Our target is the N-terminal domain-containing protein annotated as GspE, a type II secretion system protein, from Desulfuromonas sp.

Target sequence: MECSRQCLRFGELALKMGYITPEQLSTALARQEQDNRSNHHRVLGLILYDEGWMTTTQIEQVLKGVFLLPEADVSVR

Our starting binder is an antibody Fv, numbered sequentially along each chain: VH: EVQLVESGGGLVQPGGSLRLSCAASGFTFSDYIMSWVRQAPGKGPEWVANIHEHGDLTHYVDSVKGRFTISRDNAKNSLYLQMNSLRAEDTAVYYCARTEIRSNSFAYWGQGTLVTVSS VL: DIQMTQSPSSLSASVGDRVTVTCRASEFINSFLNWYQQKPGKAPKVLIYAASKLQSGVPSRFSGSGSGTDFTLTISSLQPEDFATYYCQQAHRRPYTFGQGTKLEIK

Here is the predicted structure of the unmutated complex.
Amino acid sequence: MECSRQCLRFGELALKMGYITPEQLSTALARQEQDNRSNHHRVLGLILYDEGWMTTTQIEQVLKGVFLLPEADVSVR
Amino acid sequence: EVQLVESGGGLVQPGGSLRLSCAASGFTFSDYIMSWVRQAPGKGPEWVANIHEHGDLTHYVDSVKGRFTISRDNAKNSLYLQMNSLRAEDTAVYYCARTEIRSNSFAYWGQGTLVTVSS
Amino acid sequence: DIQMTQSPSSLSASVGDRVTVTCRASEFINSFLNWYQQKPGKAPKVLIYAASKLQSGVPSRFSGSGSGTDFTLTISSLQPEDFATYYCQQAHRRPYTFGQGTKLEIK
């Protein structure tokens, strides 16, 4: 199972907002793939929270940004 | 200033119980993962347990699972460790530590409270 | 569990020396490594986080480097207050494990 488009948008925005590092994002995506192979599917945000890399407040801010900005329009919506 | 003050340590027999407390001040306690870290005499530190900001998620080192329970009361800015079925190898100084977001480093520690498990 | 092995276990040095302590992880930990200083009777104090980032309030003579499995803490010019035990700690996955320590003594 691969990270969905919404999952990738979440990761990219979290990185852009400075909440995680590229190493943390790549590690979390690798953990998600490992979980999928073991039938223990977790969304990216839950992995980042479980690892202590993001807080619930930060996750909410990123989700808000993904929801409010169309995929093709990064211009501030 | 950030302050963490542990209490509740003491001398206890194997199989006994103790409850450790940590009073936090100088920061928004409910924003941080909190940890217990212990250090046996002459040894390096050992991470024991942590609890997420809202108390919704806890983790333990395998050697204490089923015996120790970490909890928090955000209204009282307090962290707790209930220790049951204590063993000699649990003898250590127990530190309350604030776990830093992202790095999972322990930037703030209390003074520690000594737990001695001895017959 | 990820084992952290520090080298050397102890060393003697003089004020003004350049000192290097190493830490090796039993598996790949990216840059998820923290360094601590501990003096007798005190709690550990974080010096470096994320392998190379200096904690606020820590003198710039302390630096960290490395990634993957091999990490180094360097003190560029040793001061009298730097005689202590130093620990590395991995933050890659739970349980977060510490090395056994390196004791730095006055020569």

The site spans two stretches of the target, Gly18 to Arg31 and Tyr49 to Gln58, each part helix and part loop. The structures are computed, and every effect on binding is a judgement from a modelled interface rather than a measurement. We call the best design so far the incumbent.

## Design 1

We begin with heavy-chain p.Asp56Ser, p.Ile101Ser and p.Asn104Thr, and predicted affinity goes up. In CDR-H2, Ser56 keeps the hydrogen bond to target Tyr49 but not the packing. In CDR-H3, position 101 leaves target Thr55 to pack on Trp53 and make a backbone hydrogen bond to Gln24, while position 104 switches its hydrogen bond from the target's Glu51 backbone to Trp53. Smaller side chains may let this loop settle differently, though no substitution is isolated. All three carry forward.

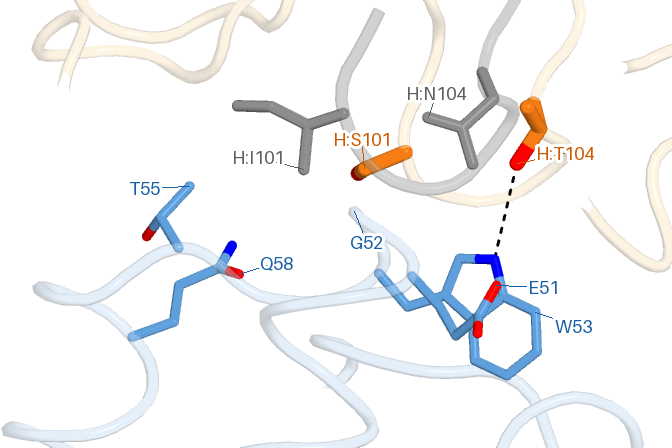
Heavy-chain p.Ile101Ser and p.Asn104Thr near target Glu51, Trp53 and Thr55, with old side chains gray, new ones orange and target residues blue. Each close-up shows one of several predicted models, with close polar atoms joined by dashes; a bond that most other predictions lack is treated as absent in the text.

## Design 2

In silico, heavy-chain p.Glu53Asn with light-chain p.Arg94Tyr should lower affinity sharply. In the incumbent, Glu53 packs against target Thr55, and Arg94 hydrogen-bonds to the target's Asp50 backbone. The variant has no reliable pose, so losing a positive charge beside an acidic patch is only a possible explanation.

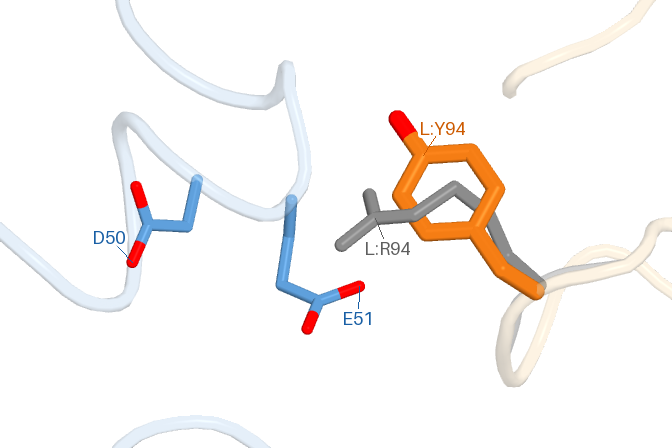
Light-chain p.Arg94Tyr, overlaid on the incumbent's pose, near target Asp50 and Glu51.

## Design 3

Heavy-chain p.Leu57Val and p.Arg102Glu with light-chain p.Phe32Tyr look, computationally, like a much worse binder. The original residues respectively contact target Tyr49, Gln24, and a patch comprising Glu23, Gln24, Thr27 and Trp53. The model cannot place this variant confidently, and we cannot apportion blame.

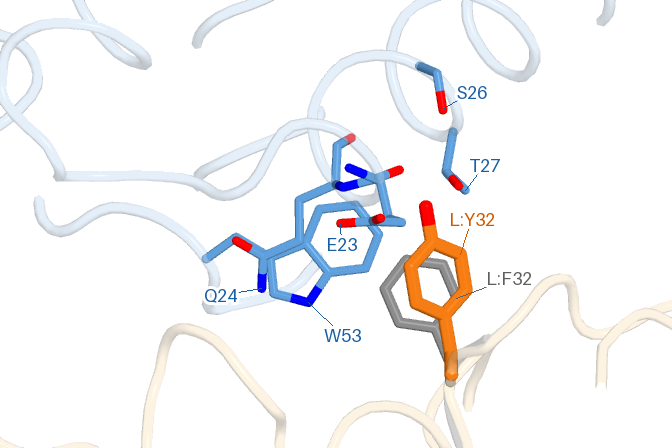
Light-chain p.Phe32Tyr, overlaid on the incumbent's pose, near target Glu23, Gln24, Thr27 and Trp53.

## Design 4

For heavy-chain p.His52Phe with light-chain p.Phe32Asp, we'd expect far weaker binding. His52 had rested against target Tyr49 and Asp50, while Asp32 replaces a packed ring with a negative charge near target Glu23. That seems unfavorable, but we have no dependable structure to check.

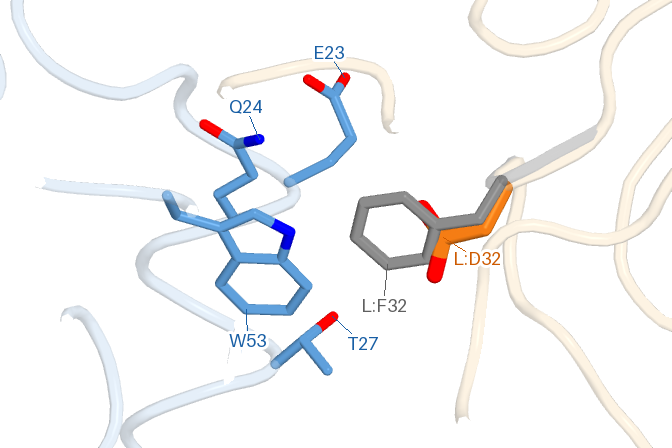
Light-chain p.Phe32Asp, overlaid on the incumbent's pose, near target Glu23 and Trp53.

## Design 5

With light-chain p.His92Tyr and p.Arg93Asn, both in CDR-L3, the antibody is predicted to bind more tightly. Tyr92 keeps the backbone hydrogen bond to target Arg31 and adds packing on Thr27. Arg93 only grazed target Arg31, whereas Asn93 hydrogen-bonds to it, plausibly replacing like-charge repulsion with a polar partner. We keep both.

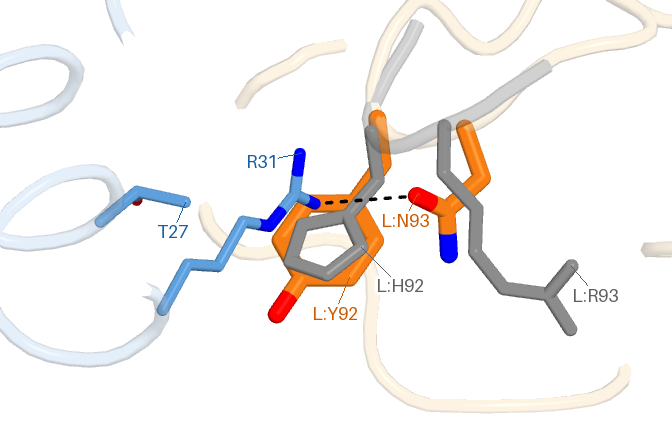
Light-chain p.His92Tyr and p.Arg93Asn beside target Thr27 and Arg31.

## Design 6

Predicted affinity plunges with heavy-chain p.Ser101Phe and light-chain p.Asn93Lys. A bulky ring replaces the serine lying against target Trp53, and a positive charge returns beside target Arg31. Crowding or repulsion could contribute, but the pose is unresolved.

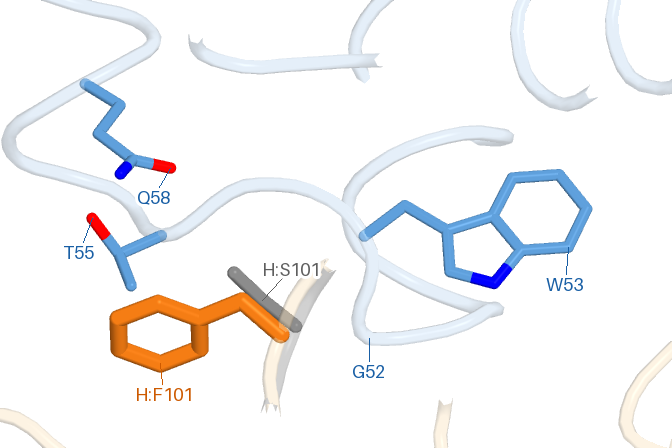
Heavy-chain p.Ser101Phe near target Gly52, Trp53 and Thr55.

## Design 7

Heavy-chain p.Glu53Gly with light-chain p.Tyr92Asp should, in silico, greatly reduce affinity. Glycine gives up the packing on target Thr55 and a hydrogen bond to the Thr56 backbone. Asp92 gains a salt bridge to target Arg31 but abandons Thr27, and heavy-chain Ser56 loses its bond to target Tyr49. One new charge pair apparently cannot offset these losses.

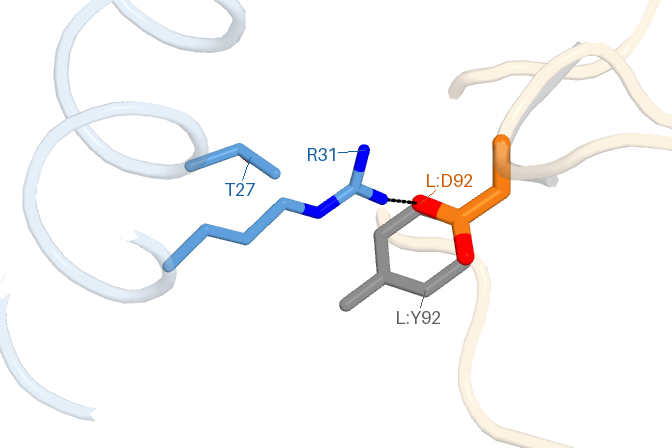
Light-chain p.Tyr92Asp beside target Thr27 and Arg31.

## Design 8

Heavy-chain p.Ser101Gly with light-chain p.Phe32Tyr looks like a far poorer binder in the model. Both original residues touch target Gln24 and Trp53, so this pair alters one patch from two sides. No credible pose emerges to show what happens there.

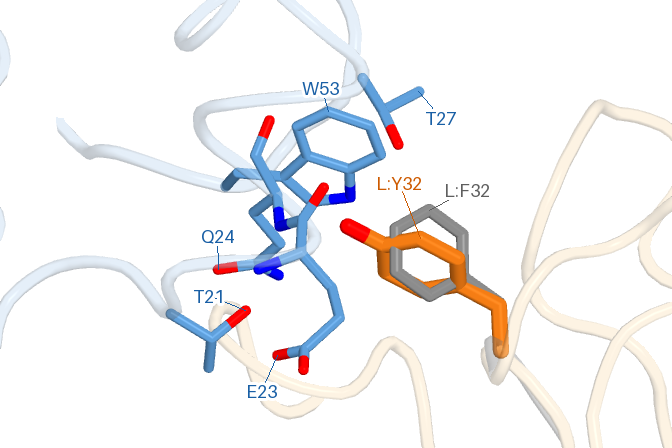
Light-chain p.Phe32Tyr, overlaid on the incumbent's pose, near target Gln24, Thr27 and Trp53.

## Design 9

With heavy-chain p.Glu53Gly and p.Ser103Tyr, we'd expect binding well below the incumbent's. Glycine again removes the side chain lying on target Thr55, and tyrosine adds bulk where serine only brushed target Gln24. The placement is too uncertain to separate their effects.

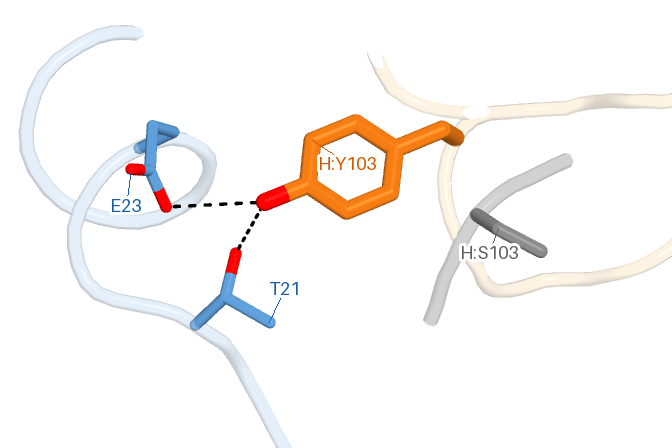
Heavy-chain p.Ser103Tyr near target Thr21 and Glu23.

## Design 10

Carrying heavy-chain p.His52Gln and p.Ser101Pro, the antibody is predicted to bind much less tightly. Gln52 retains packing on target Tyr49 and gains a hydrogen bond to its backbone, but leaves Asp50. Pro101 keeps the backbone bond to target Gln24 while losing the Trp53 packing. Proline may also constrain CDR-H3 awkwardly.

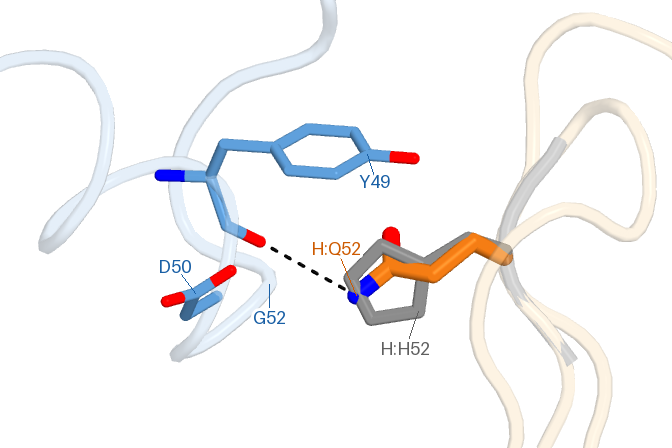
Heavy-chain p.His52Gln beside target Tyr49, Asp50 and Gly52.

## Design 11

Predicted affinity stays about the same with heavy-chain p.His59Lys and p.Ser101Asn. His59 hardly reached target Asp50, and lysine finds no lasting partner. Asn101 preserves serine's contacts with target Gln24 and Trp53, which may explain the tolerance. Heavy-chain Arg102 gains a hydrogen bond to the target's Ile20 backbone, but the incumbent stands.

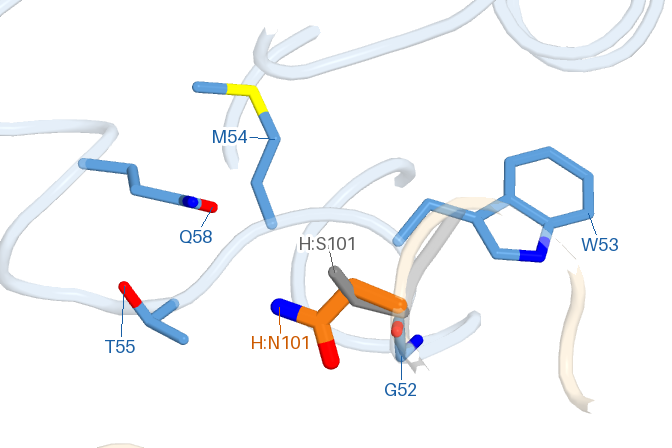
Heavy-chain p.Ser101Asn near target Gly52, Trp53 and Thr55.

## Design 12

In silico, heavy-chain p.Asp31Pro with light-chain p.Phe32Tyr should weaken binding substantially. Position 31 only skims target Thr55, before and after. Tyr32 hydrogen-bonds to target Thr27 and the Glu23 and Gln24 backbones, but stops packing on those last two. Light-chain Asn30 and Tyr92 also lose packing, and heavy-chain Ser56 loses its hydrogen bond. Accommodating the hydroxyl may disturb the surrounding fit, although the proline could contribute.

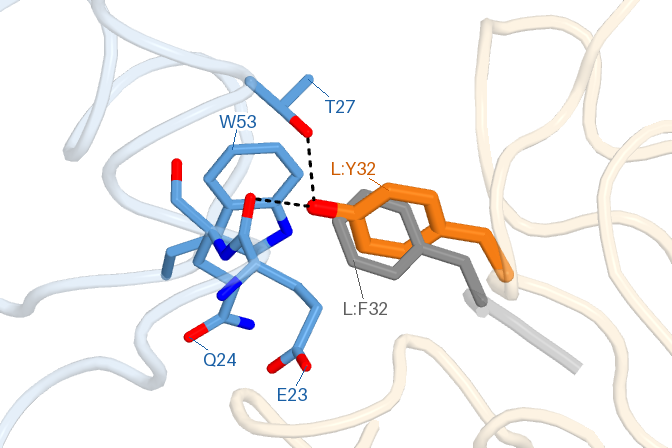
Light-chain p.Phe32Tyr among target Glu23, Gln24, Thr27 and Trp53.

## Design 13

Heavy-chain p.His52Asn with light-chain p.Phe32Asp looks markedly worse as a predicted binder. Two rings go, one from target Tyr49 and Asp50, the other from the Trp53 patch. Lost packing is a reasonable guess, with no trustworthy pose to support it.

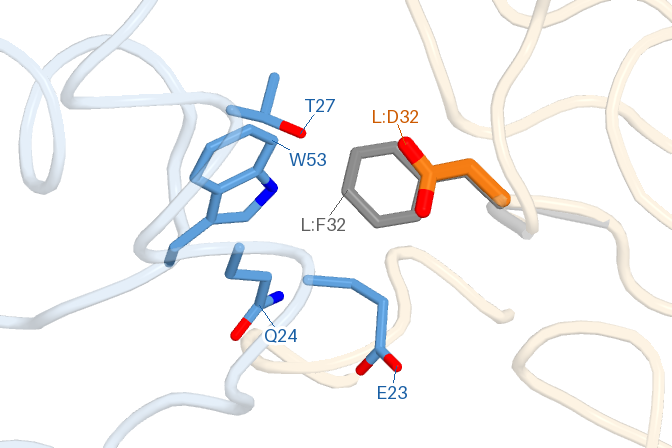
Light-chain p.Phe32Asp, overlaid on the incumbent's pose, near target Glu23, Thr27 and Trp53.

## Design 14

For heavy-chain p.Ser101Thr and p.Arg102Tyr, we'd expect considerably weaker binding. Thr101 keeps serine's contacts and adds packing on target Gly52. Arg102 had hydrogen bonds to the target's Gly18 backbone and Gln24; tyrosine makes neither, merely grazing Thr21 and Gln24. Light-chain Asn30 also loses its bond to target Thr27. Arginine's long reach is probably missed, though it is not tested alone.

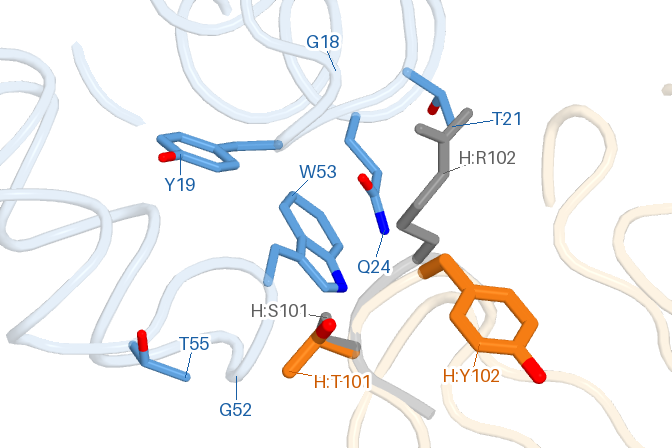
Heavy-chain p.Ser101Thr and p.Arg102Tyr near target Gly18, Gln24, Gly52 and Trp53.

## Design 15

With heavy-chain p.His52Gln and p.Glu53Asp, the antibody is predicted to bind more tightly than the incumbent. Gln52 trades packing on target Asp50 for hydrogen bonds to the Tyr49 and Met54 backbones. Where glutamate reached target Thr55 and the Thr56 backbone, Asp53 packs on both residues and hydrogen-bonds to the backbones and side chains of Thr56 and Thr57. The shorter carboxylate seems well placed to cap the start of that helix. Heavy-chain Ile33, His54 and Arg102 gain packing too.

Gln52 also appeared in design 10, so its partner substitution evidently matters. Both substitutions carry forward.

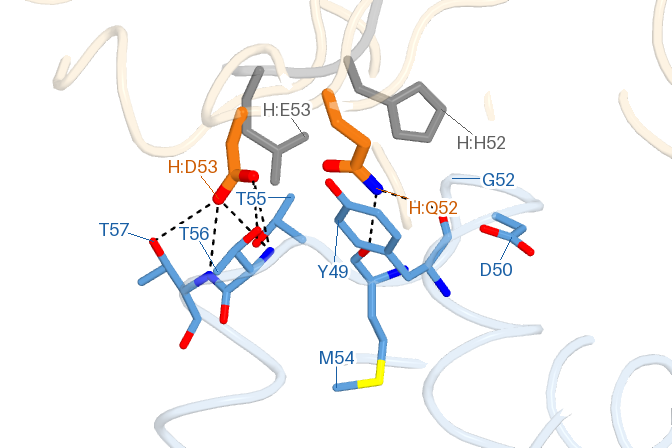
Heavy-chain p.Glu53Asp and p.His52Gln beside target Tyr49, Met54, Thr55, Thr56 and Thr57.

## Design 16

Predicted affinity falls steeply for heavy-chain p.Ser101Arg with light-chain p.Phe32Thr and p.Tyr92Phe. All three positions had packed against target Trp53 or Thr27. We now have a long charged side chain, a missing ring and a missing hydroxyl, but no convincing pose to distinguish their effects.

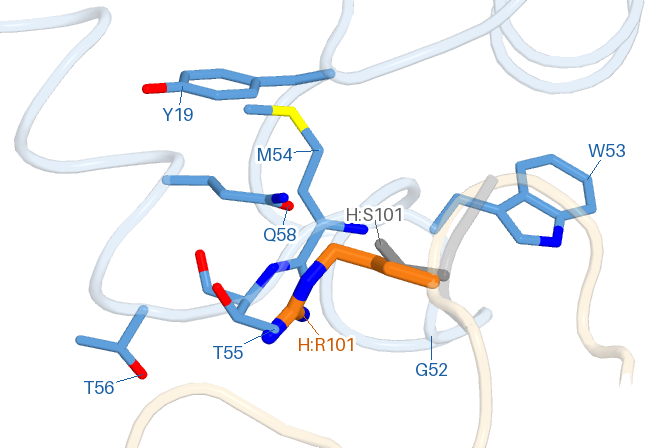
Heavy-chain p.Ser101Arg, overlaid on the incumbent's pose, near target Gly52, Trp53 and Thr55.

## What the predictions favor

The best overall is design 15, which combines its own substitutions with those of designs 1 and 5. It has a confidently modelled interface and is predicted to bind far better than our starting antibody.

Final sequence: VH: EVQLVESGGGLVQPGGSLRLSCAASGFTFSDYIMSWVRQAPGKGPEWVANIQDHGSLTHYVDSVKGRFTISRDNAKNSLYLQMNSLRAEDTAVYYCARTESRSTSFAYWGQGTLVTVSS VL: DIQMTQSPSSLSASVGDRVTVTCRASEFINSFLNWYQQKPGKAPKVLIYAASKLQSGVPSRFSGSGSGTDFTLTISSLQPEDFATYYCQQAYNRPYTFGQGTKLEIK

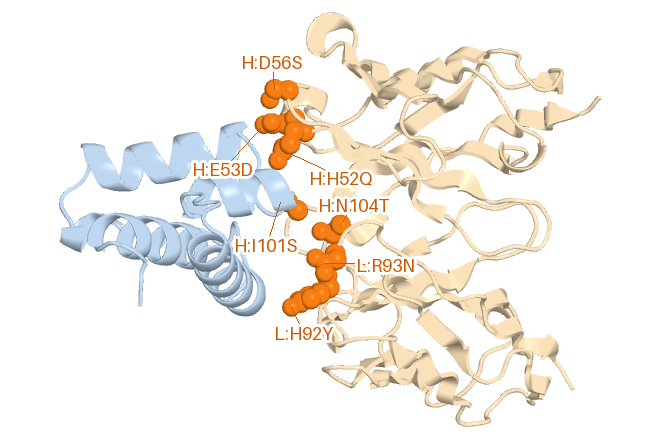
The whole final complex, with the target pale blue, the binder pale orange and side chains that differ from the start as orange spheres.

So what does this target want? Around its Gln24 and Trp53, the predictions favor phenylalanine at light-chain 32 and a small polar residue, serine or asparagine, at heavy-chain 101. Along its Tyr49 to Thr57 stretch, they favor hydrogen-bonding side chains: heavy-chain Gln52 and Asp53 together, with Ser56. By its Thr27 and Arg31, they favor aromatic light-chain Tyr92 beside neutral Asn93. Two arginines complete the interface, heavy-chain Arg102 reaching the target's Gly18 to Ile20 backbone, and light-chain Arg94 engaging its Asp50 and Glu51.

They argue against replacing light-chain Phe32 or either arginine, against glycine at heavy-chain 53, and against large side chains at heavy-chain 101. Because substitutions always came in groups, these preferences remain inferences. Above all, the modelled designs suggest that a new hydrogen bond or salt bridge may not repay the packing lost around it.